Designing a minibinder against endoribonuclease YbeY

The target is endoribonuclease YbeY from Actinomycetota: MLIYQKRNNLKVTFNGYFYKEEKKGIKKAIEVFNSYFNISDEFYFNLNSISKHEISNLNSEYFNKKGPTDVLSFPLFSGIVEINQLNIENEETLGDMFFCRSILKMNAAKYHKSLIEELQLVLVHGLLHLVGYTHADESELRKRENAILDKVWNGLIKN

The starting binder is: MLTEREIRRVAIEVLKRYKKLVSTSGGNVTLEDMLKIIRELVSDPKEFERVLKVIEEYLRDGTGVNN

The predicted pose of the binder on its target:
Amino acid sequence: MLIYQKRNNLKVTFNGYFYKEEKKGIKKAIEVFNSYFNISDEFYFNLNSISKHEISNLNSEYFNKKGPTDVLSFPLFSGIVEINQLNIENEETLGDMFFCRSILKMNAAKYHKSLIEELQLVLVHGLLHLVGYTHADESELRKRENAILDKVWNGLIKN
Amino acid sequence: MLTEREIRRVAIEVLKRYKKLVSTSGGNVTLEDMLKIIRELVSDPKEFERVLKVIEEYLRDGTGVNN
Repeated sequence: MLIYQKRNNLKVTFNGYFYKEEKKGIKKAIEVFNSYFNISDEFYFNLNSISKHEISNLNSEYFNKKGPTDVLSFPLFSGIVEINQLNIENEETLGDMFFCRSILKMNAAKYHKSLIEELQLVLVHGLLHLVGYTHADESELRKRENAILDKVWNGLIKN
Repeated sequence: MLTEREIRRVAIEVLKRYKKLVSTSGGNVTLEDMLKIIRELVSDPKEFERVLKVIEEYLRDGTGVNN
């Protein structure tokens, strides 16, 4: 019997404007993320660029009073268990992320990171939300996030 | 009656339509505009409330990294 080990490729749909280096950095982070979760090839997520005006409107007093945020995540599934149990014949979305570049740039400067590193940080954070991590799981979310980001930025952890 | 996943799919669609409305509007975009979008997608009052609740949870829980 010949057994083929195929790396699952979690797909992304880009909606809005993304630079070539951003797409490259995003795809690297997705690859590393999925080495931990192994989400099947039938799944994708939507990454949507939004303006500061648009995200401020969503963060209005009507829904919450948090200040500007660089990412919002809208999971379709309750968590990784539901995702792994789904038998699909066609592609299915994990949900959507809304990402604000102007706030990302501000935070990258504030925390002394490159723009791509900050993008990868918020992407991994958002992906953890799409697979079911919440702020109720904050300790576990941070632990998993840090492990994934160390591999994205350094890769040398396995050395 | 819609499943929880179907409600989430509607909520995501509402948020995408709301974003588009904000981006194309030269004026006031309000909570009433979001409620109108929900009404366009669901007619049942209980499902309307479920969609609105999911949207509130998304916007409360989907915060950025540096809170």

All structures and binding outcomes here are computational predictions, and none has been measured.

1. The predicted effect of K16R with V65A on binding is favorable. On the binder's first helix, Arg16 keeps the lysine's salt bridge to target Asp96 but gives up its packing. In the tail loop, Ala65 still lies against target Leu121, Val122 and His125, and its backbone gains hydrogen bonds to Asp70 and Arg142. A smaller side chain may let the tail settle closer, though neither swap is tested alone. This mutant becomes the running best.

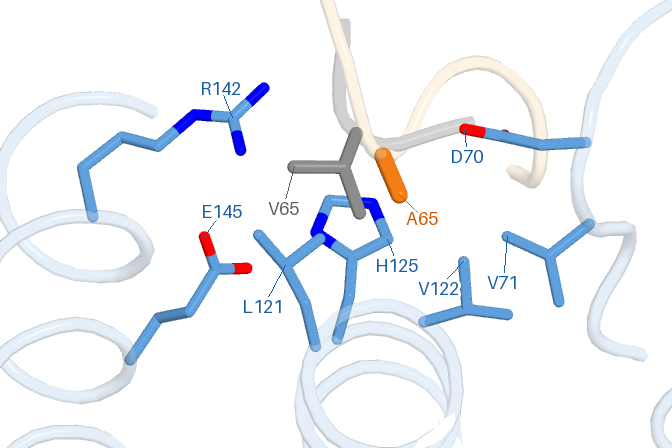
V65A beside target Asp70, Leu121, Val122, His125 and Arg142, with the old side chain gray, the new one orange and target residues blue. Here and below, any dashes link polar atoms that lie close in one sampled model; a bond that most other predictions lack is treated as absent in the text.

2. Versus the running best, R5I with V22Q is predicted to bind far worse. Both sit on the first helix. Ile5 keeps the arginine's packing on target Leu76 and Phe77 but cannot form its salt bridge to Glu82. Gln22 trades contact with target Asn57 for a hydrogen bond to the Glu54 backbone. The lost charge pair is a plausible cause, though Gln22 may contribute.

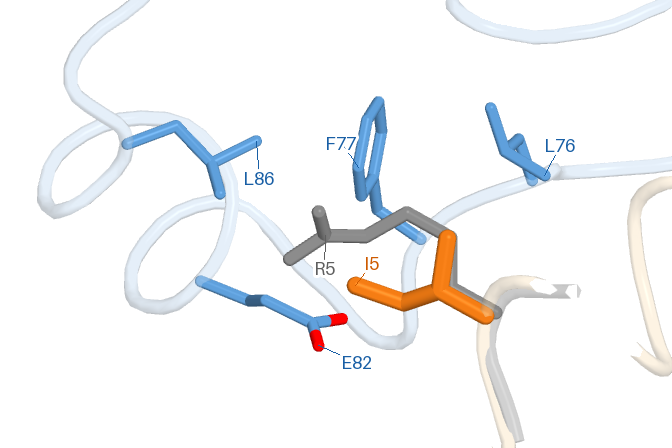
R5I with target Leu76, Phe77 and Glu82.

3. Bearing I12V, L15K and R16E, the binder is expected to bind much less strongly, and it has no reliable modelled placement. In the running best, binder Ile12 and Leu15 cover target Phe74, while Arg16 pairs with Asp96. The swaps shrink one hydrophobic side chain, put a charge by the aromatic ring and set acid against acid. Any of these could hurt.

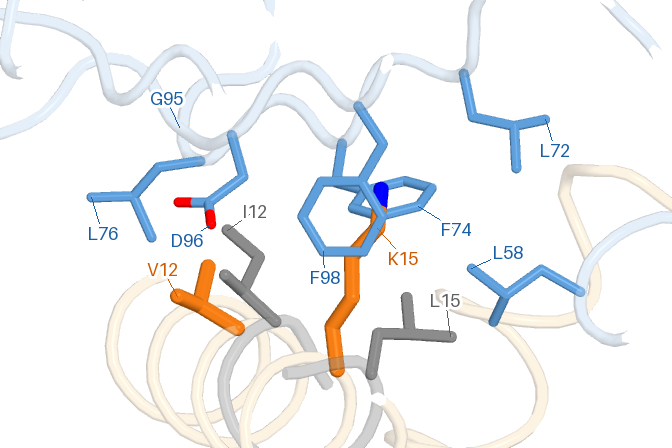
L15K and I12V, laid onto the earlier pose, near target Phe74, Leu76, Asp96 and Phe98.

4. With the running best as the baseline, R5M with I55V lowers predicted affinity. Met5 rests on target Leu76 and Phe77, but again the Glu82 salt bridge goes. On the binder's third helix, Ile55 only grazes target Phe63, and valine makes no lasting contact. This suggests that hydrophobic packing cannot replace the charge at position 5.

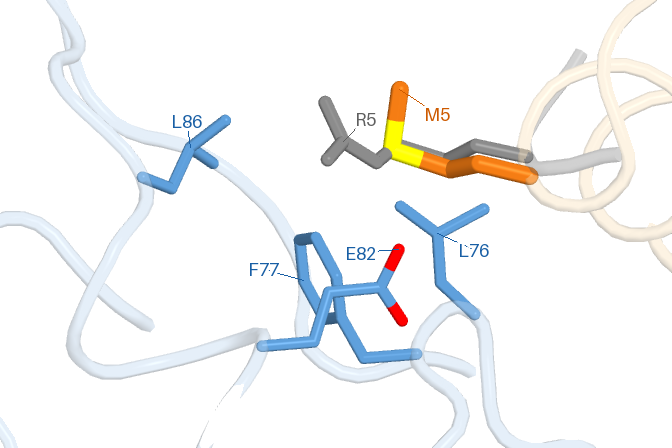
R5M with target Leu76, Phe77 and Glu82.

5. R5L with L59W is predicted to be strongly unfavorable for binding, leaving the binder's position uncertain. Leu59, on its third helix, normally nestles among target Leu58, Phe63, Leu72 and Phe74. Tryptophan may be too bulky for that pocket, but the mutant also loses binder Arg5, so the blame cannot be divided.

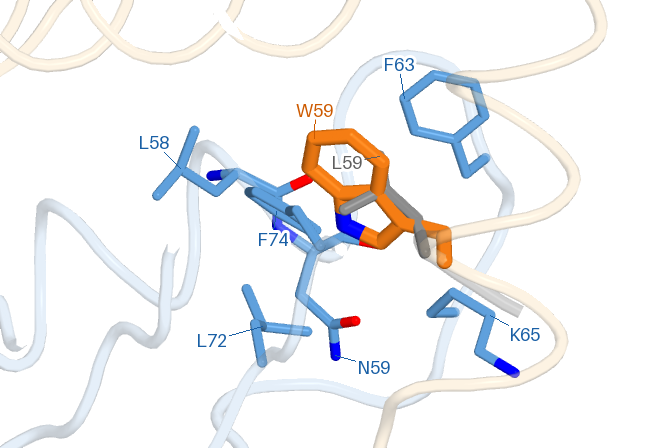
L59W among target Leu58, Phe63, Leu72 and Phe74.

6. After R5Q, E56T and G62T, the binder likely binds far more loosely. No dependable complex emerges, so only the old contacts offer clues. Glutamine lacks the charge that pairs with target Glu82, and Thr56 shortens a third-helix side chain that lies on Phe63. In the tail, Thr62 adds a branched side chain where glycine just brushes target Val71 and Leu72.

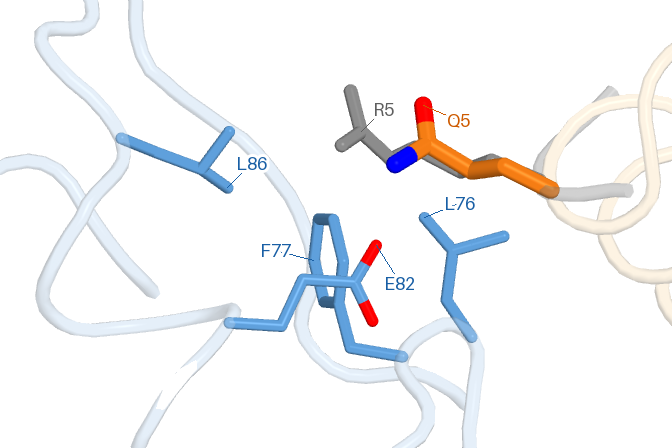
R5Q near target Leu76, Phe77 and Glu82.

7. The computed effect of K19V with G62F on binding is favorable. Binder Phe62 spreads over target Ser73, Pro75, His129 and Thr134 and forms a backbone hydrogen bond with Ser73. Nearby, binder Gly64 gains one with target Val71. On the first helix, Val19 keeps the lysine's contacts with target Glu54 and Phe98 and exchanges Ile50 for Leu58, a largely hydrophobic setting that should suit valine. Both swaps are carried forward.

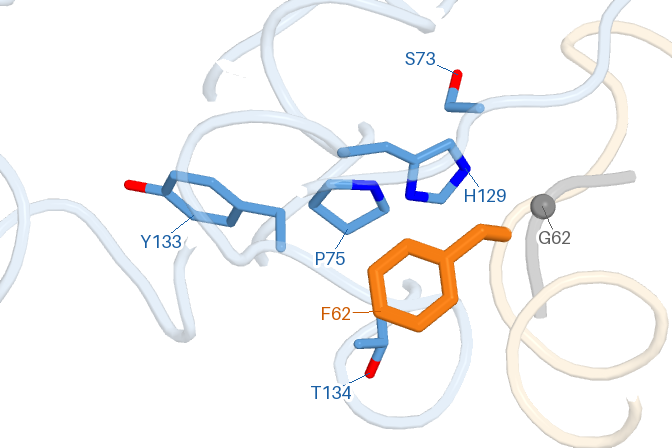
G62F with target Ser73, Pro75, His129 and Thr134.

8. Versus the running best, the mutant with L15A, D61E and T63S is modelled to bind better. Binder Ala15 touches target Phe98 as well as Phe74, and Val19 now reaches Ile50, perhaps because the helix sits closer. Glu61, ending the third helix, hydrogen-bonds through its backbone to target His135, which the aspartate only skims. Binder Ser63 exchanges the threonine's Leu72 packing and backbone bonds to target histidines for hydrogen bonds to Asn59 and Thr69. Together the swaps form the new running best.

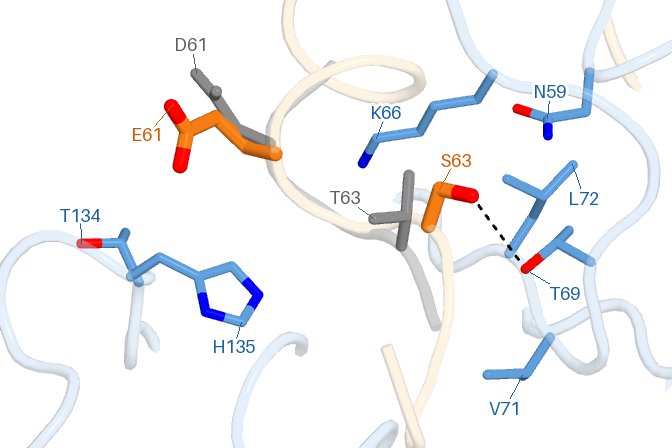
T63S and D61E near target Asn59, Thr69 and His135.

9. Bearing V19I and F62L, the binder is predicted to bind less strongly. Ile19 meets the same target residues as valine. Leu62, however, keeps only target His129, losing Pro75, Thr134 and the Ser73 backbone bond. Hydrogen bonds from binder Ser23 and Ser63 also drop out. The likeliest reading is that a broad, flat ring fills this site better than leucine.

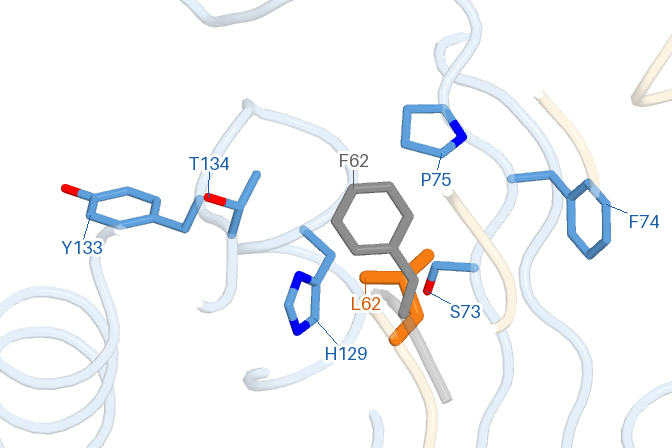
F62L with target Ser73, Pro75, His129 and Thr134.

10. With the running best as the baseline, L31A with Y58F leaves predicted affinity about level. On the binder's second helix, Ala31 still touches target Tyr62 and adds Phe63. On the third, Phe58 keeps the tyrosine's packing on target Phe74 and Pro75 but loses its hydrogen bond to the Pro75 backbone. The ring appears to matter more than the hydroxyl. Neither swap is kept.

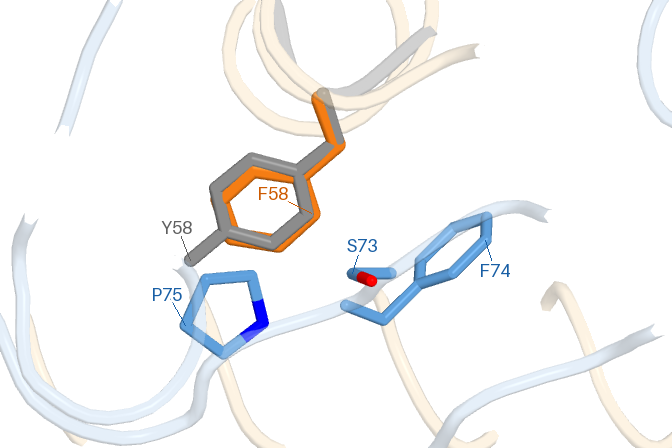
Y58F with target Ser73, Phe74 and Pro75.

11. R8E with F62I is computed to be very unfavorable for binding, and no convincing arrangement is found. Arg8, on the binder's first helix, normally hydrogen-bonds to the target's Leu76 backbone and pairs with Glu82, which glutamate would repel. Ile62 also removes the ring lying over target Pro75 and His129. Either change could be costly.

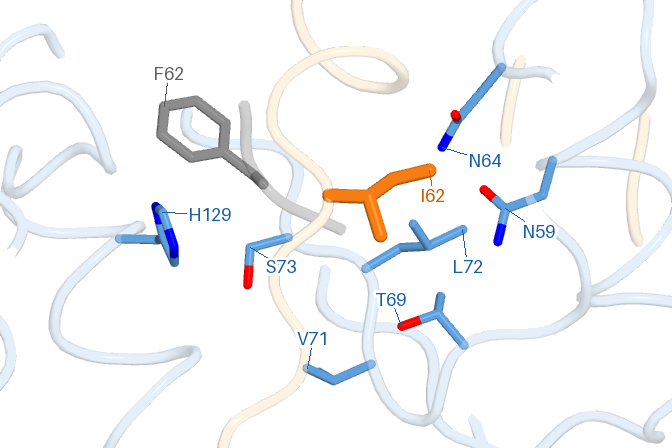
F62I near target Val71, Leu72, Ser73 and His129.

12. After S23A and L31K, the binder likely binds much as before. At the far end of its first helix, Ala23 replaces a hydrogen bond to target Glu54 with simple packing. Lys31 lies against target Tyr62 as leucine does, presumably using its hydrocarbon stem. Both positions look tolerant, and the running best stays.

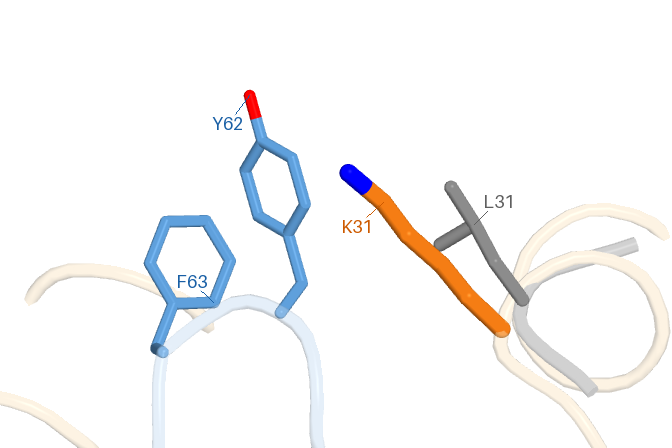
L31K beside target Tyr62 and Phe63.

13. The predicted effect of R9K, G27A and L31I on binding is roughly nil. Lys9, on the first helix, preserves both the packing on target Leu76 and the salt bridge to Glu92, so either basic residue seems to serve. Ala27, in a binder loop, loses the glycine's backbone bond to target His53, while Ile31 touches Tyr62 and Phe63. None is carried forward.

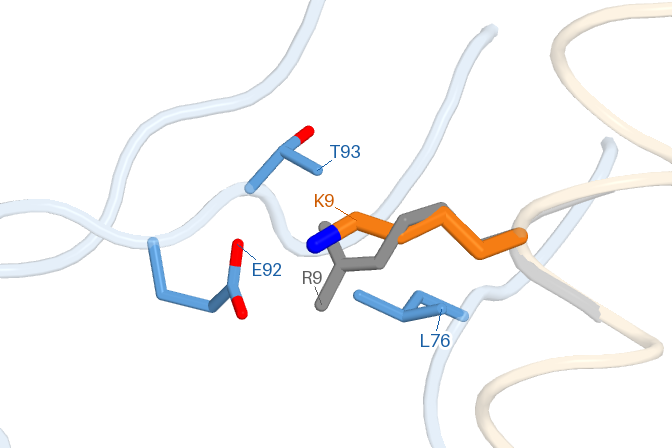
R9K with target Leu76, Glu92 and Thr93.

14. Versus the running best, the mutant with R5P, M34Y and L59N is expected to bind worse. Pro5 makes only glancing contact, and the salt bridges from both binder positions 5 and 8 to target Glu82 vanish. Tyr34, on the second helix, loses the methionine's faint touch on target Leu58. Binder Asn59 gains a backbone bond to target Lys66 but abandons the hydrophobic pocket, which probably disfavors a polar amide.

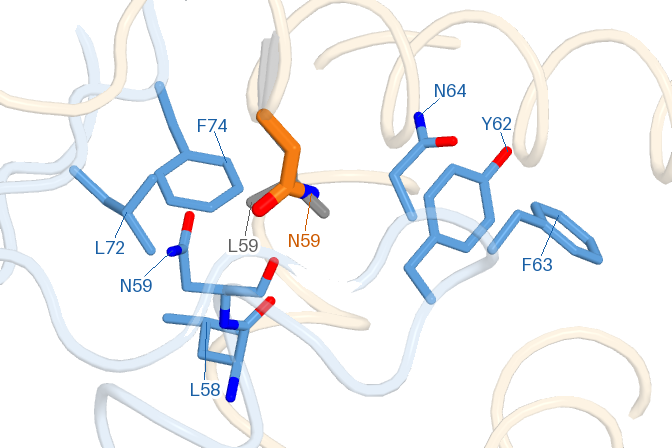
L59N among target Leu58, Phe63, Leu72 and Phe74.

15. Bearing I12R, E56D and A65I, the binder is modelled to bind less strongly. Arg12 keeps contact with target Phe74 and Leu76 and even forms a salt bridge to Asp96. The shorter Asp56 scarcely reaches target Phe63, and Ile65 adds packing on Leu121 but loses the backbone bond to Asp70. With gains and losses mixed, the contacts point to no single cause.

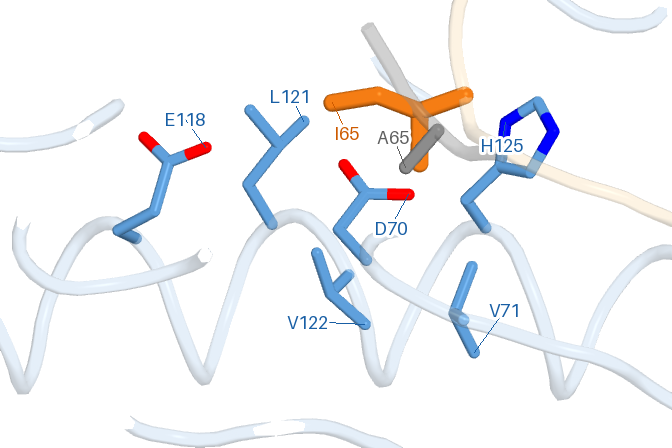
A65I with target Asp70, Leu121, Val122 and His125.

16. With the running best as the baseline, I12E with S23A sharply lowers predicted affinity. Glu12 leaves target Phe74 and Leu76 and, despite a hydrogen bond to the Asp96 backbone, brings its negative charge close to that acid. Binder Arg8 also loses its salt bridge to target Glu82. Since S23A is tolerated in mutant 12, Glu12 is the probable cause.

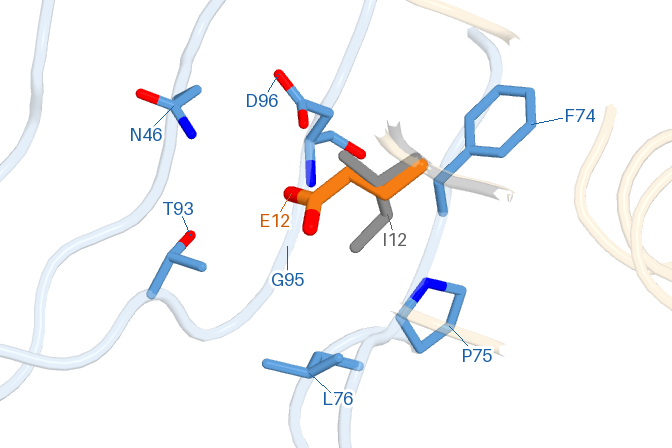
I12E near target Phe74, Leu76, Gly95 and Asp96.

17. L31D with A65V is predicted to be about neutral for binding. Binder Asp31 stays on target Tyr62 and hydrogen-bonds to its backbone and to Ser60. Val65 adds packing on target Asp70 and Leu121 but loses the backbone bond to Arg142. Restoring valine at no clear cost cautions against crediting alanine for the gain in mutant 1. The running best is unchanged.

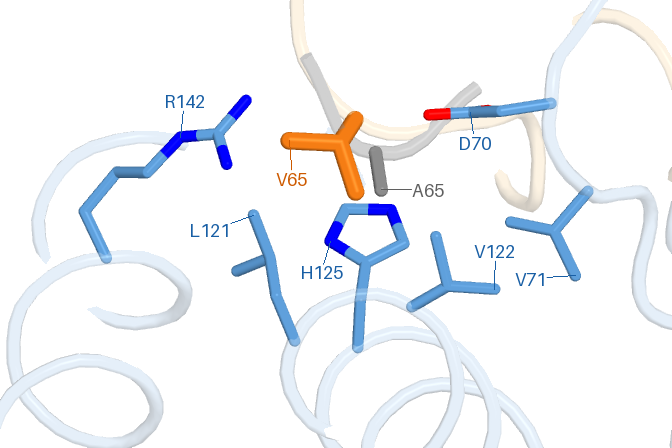
A65V with target Asp70, Leu121, Val122, His125 and Arg142.

18. After V22I and E61D, the binder likely binds about as before. Ile22 stays on target Glu54 and Asn57 but loses His53. Binder Asp61 keeps the bond to target His135, which uses the backbone and so need not depend on side-chain length. Neither swap is kept.

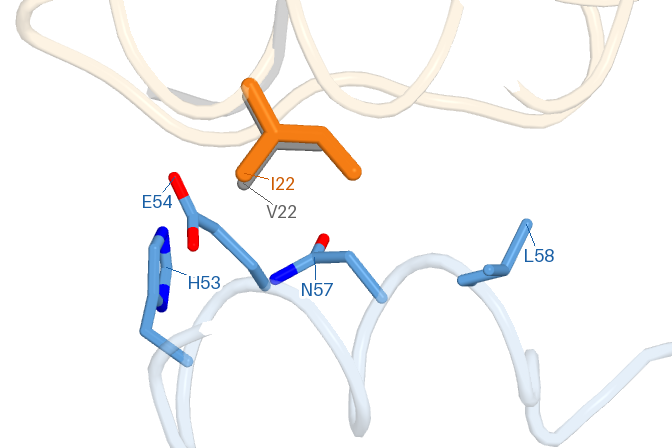
V22I with target His53, Glu54 and Asn57.

19. The computed effect of R5E with A15E on binding is strongly unfavorable, and the binder cannot be placed with confidence. In the existing arrangement, Glu5 would face target Glu82, turning attraction into repulsion. Glu15 would press a charge against target Phe74 and Phe98, where alanine fits. Both are plausible liabilities.

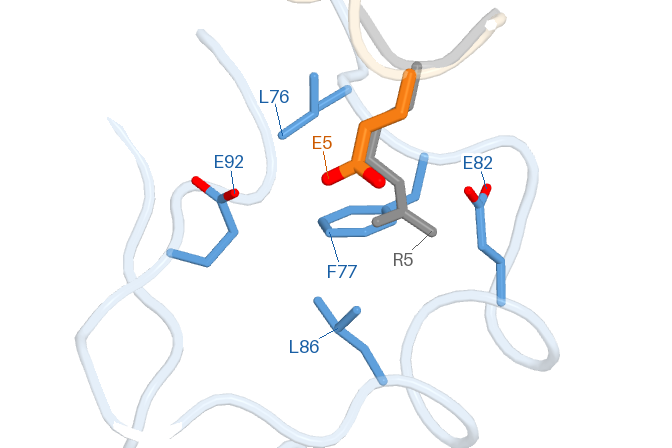
R5E, laid onto the earlier pose, near target Leu76, Phe77 and Glu82.

The best design overall is mutant 8, which carries L15A, K16R, K19V, D61E, G62F, T63S and V65A. It has a confidently modelled interface and is predicted to bind far better than the start.

Its sequence is: MLTEREIRRVAIEVARRYVKLVSTSGGNVTLEDMLKIIRELVSDPKEFERVLKVIEEYLREFSGANN

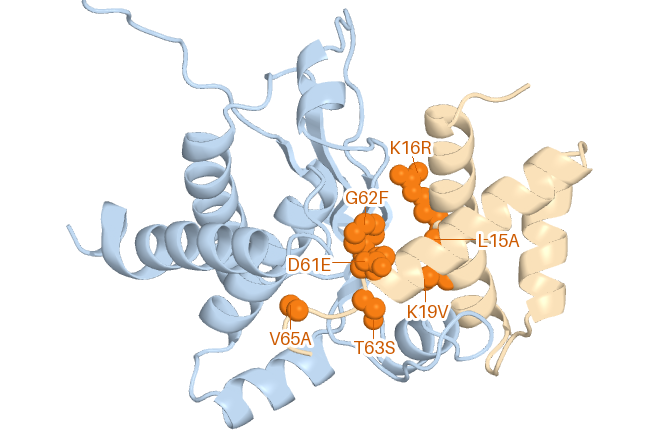
The final complex, with the target pale blue, the binder pale orange and side chains that differ from the start as orange spheres.

The predictions favor a first helix that meets the target's acids with positive charge: Arg5 and Arg8 for Glu82, arginine or lysine at 9 for Glu92, and Arg16 for Asp96. Every mutant lacking Arg5 fares worse, although each carries other swaps too. The same helix should offer hydrophobic side chains to the surface around target Phe74, Leu76 and Phe98, with isoleucine at 12 and compact residues such as Ala15 and Val19.

Further along the binder, the predictions favor an aromatic ring at 58 over target Phe74 and Pro75, leucine at 59 in the hydrophobic pocket, and phenylalanine at 62 against Pro75 and His129. Small residues at 63 to 65 suit a tail that makes hydrogen bonds along the target. Binder position 31 is permissive, and 23, 27 and 61 accept the modest changes tried.

The main things to avoid, judging mostly from combined swaps, are acids at binder positions 5, 8, 12 and 16, any charge at 15, a much bulkier or polar residue at 59, and loss of the ring at 62.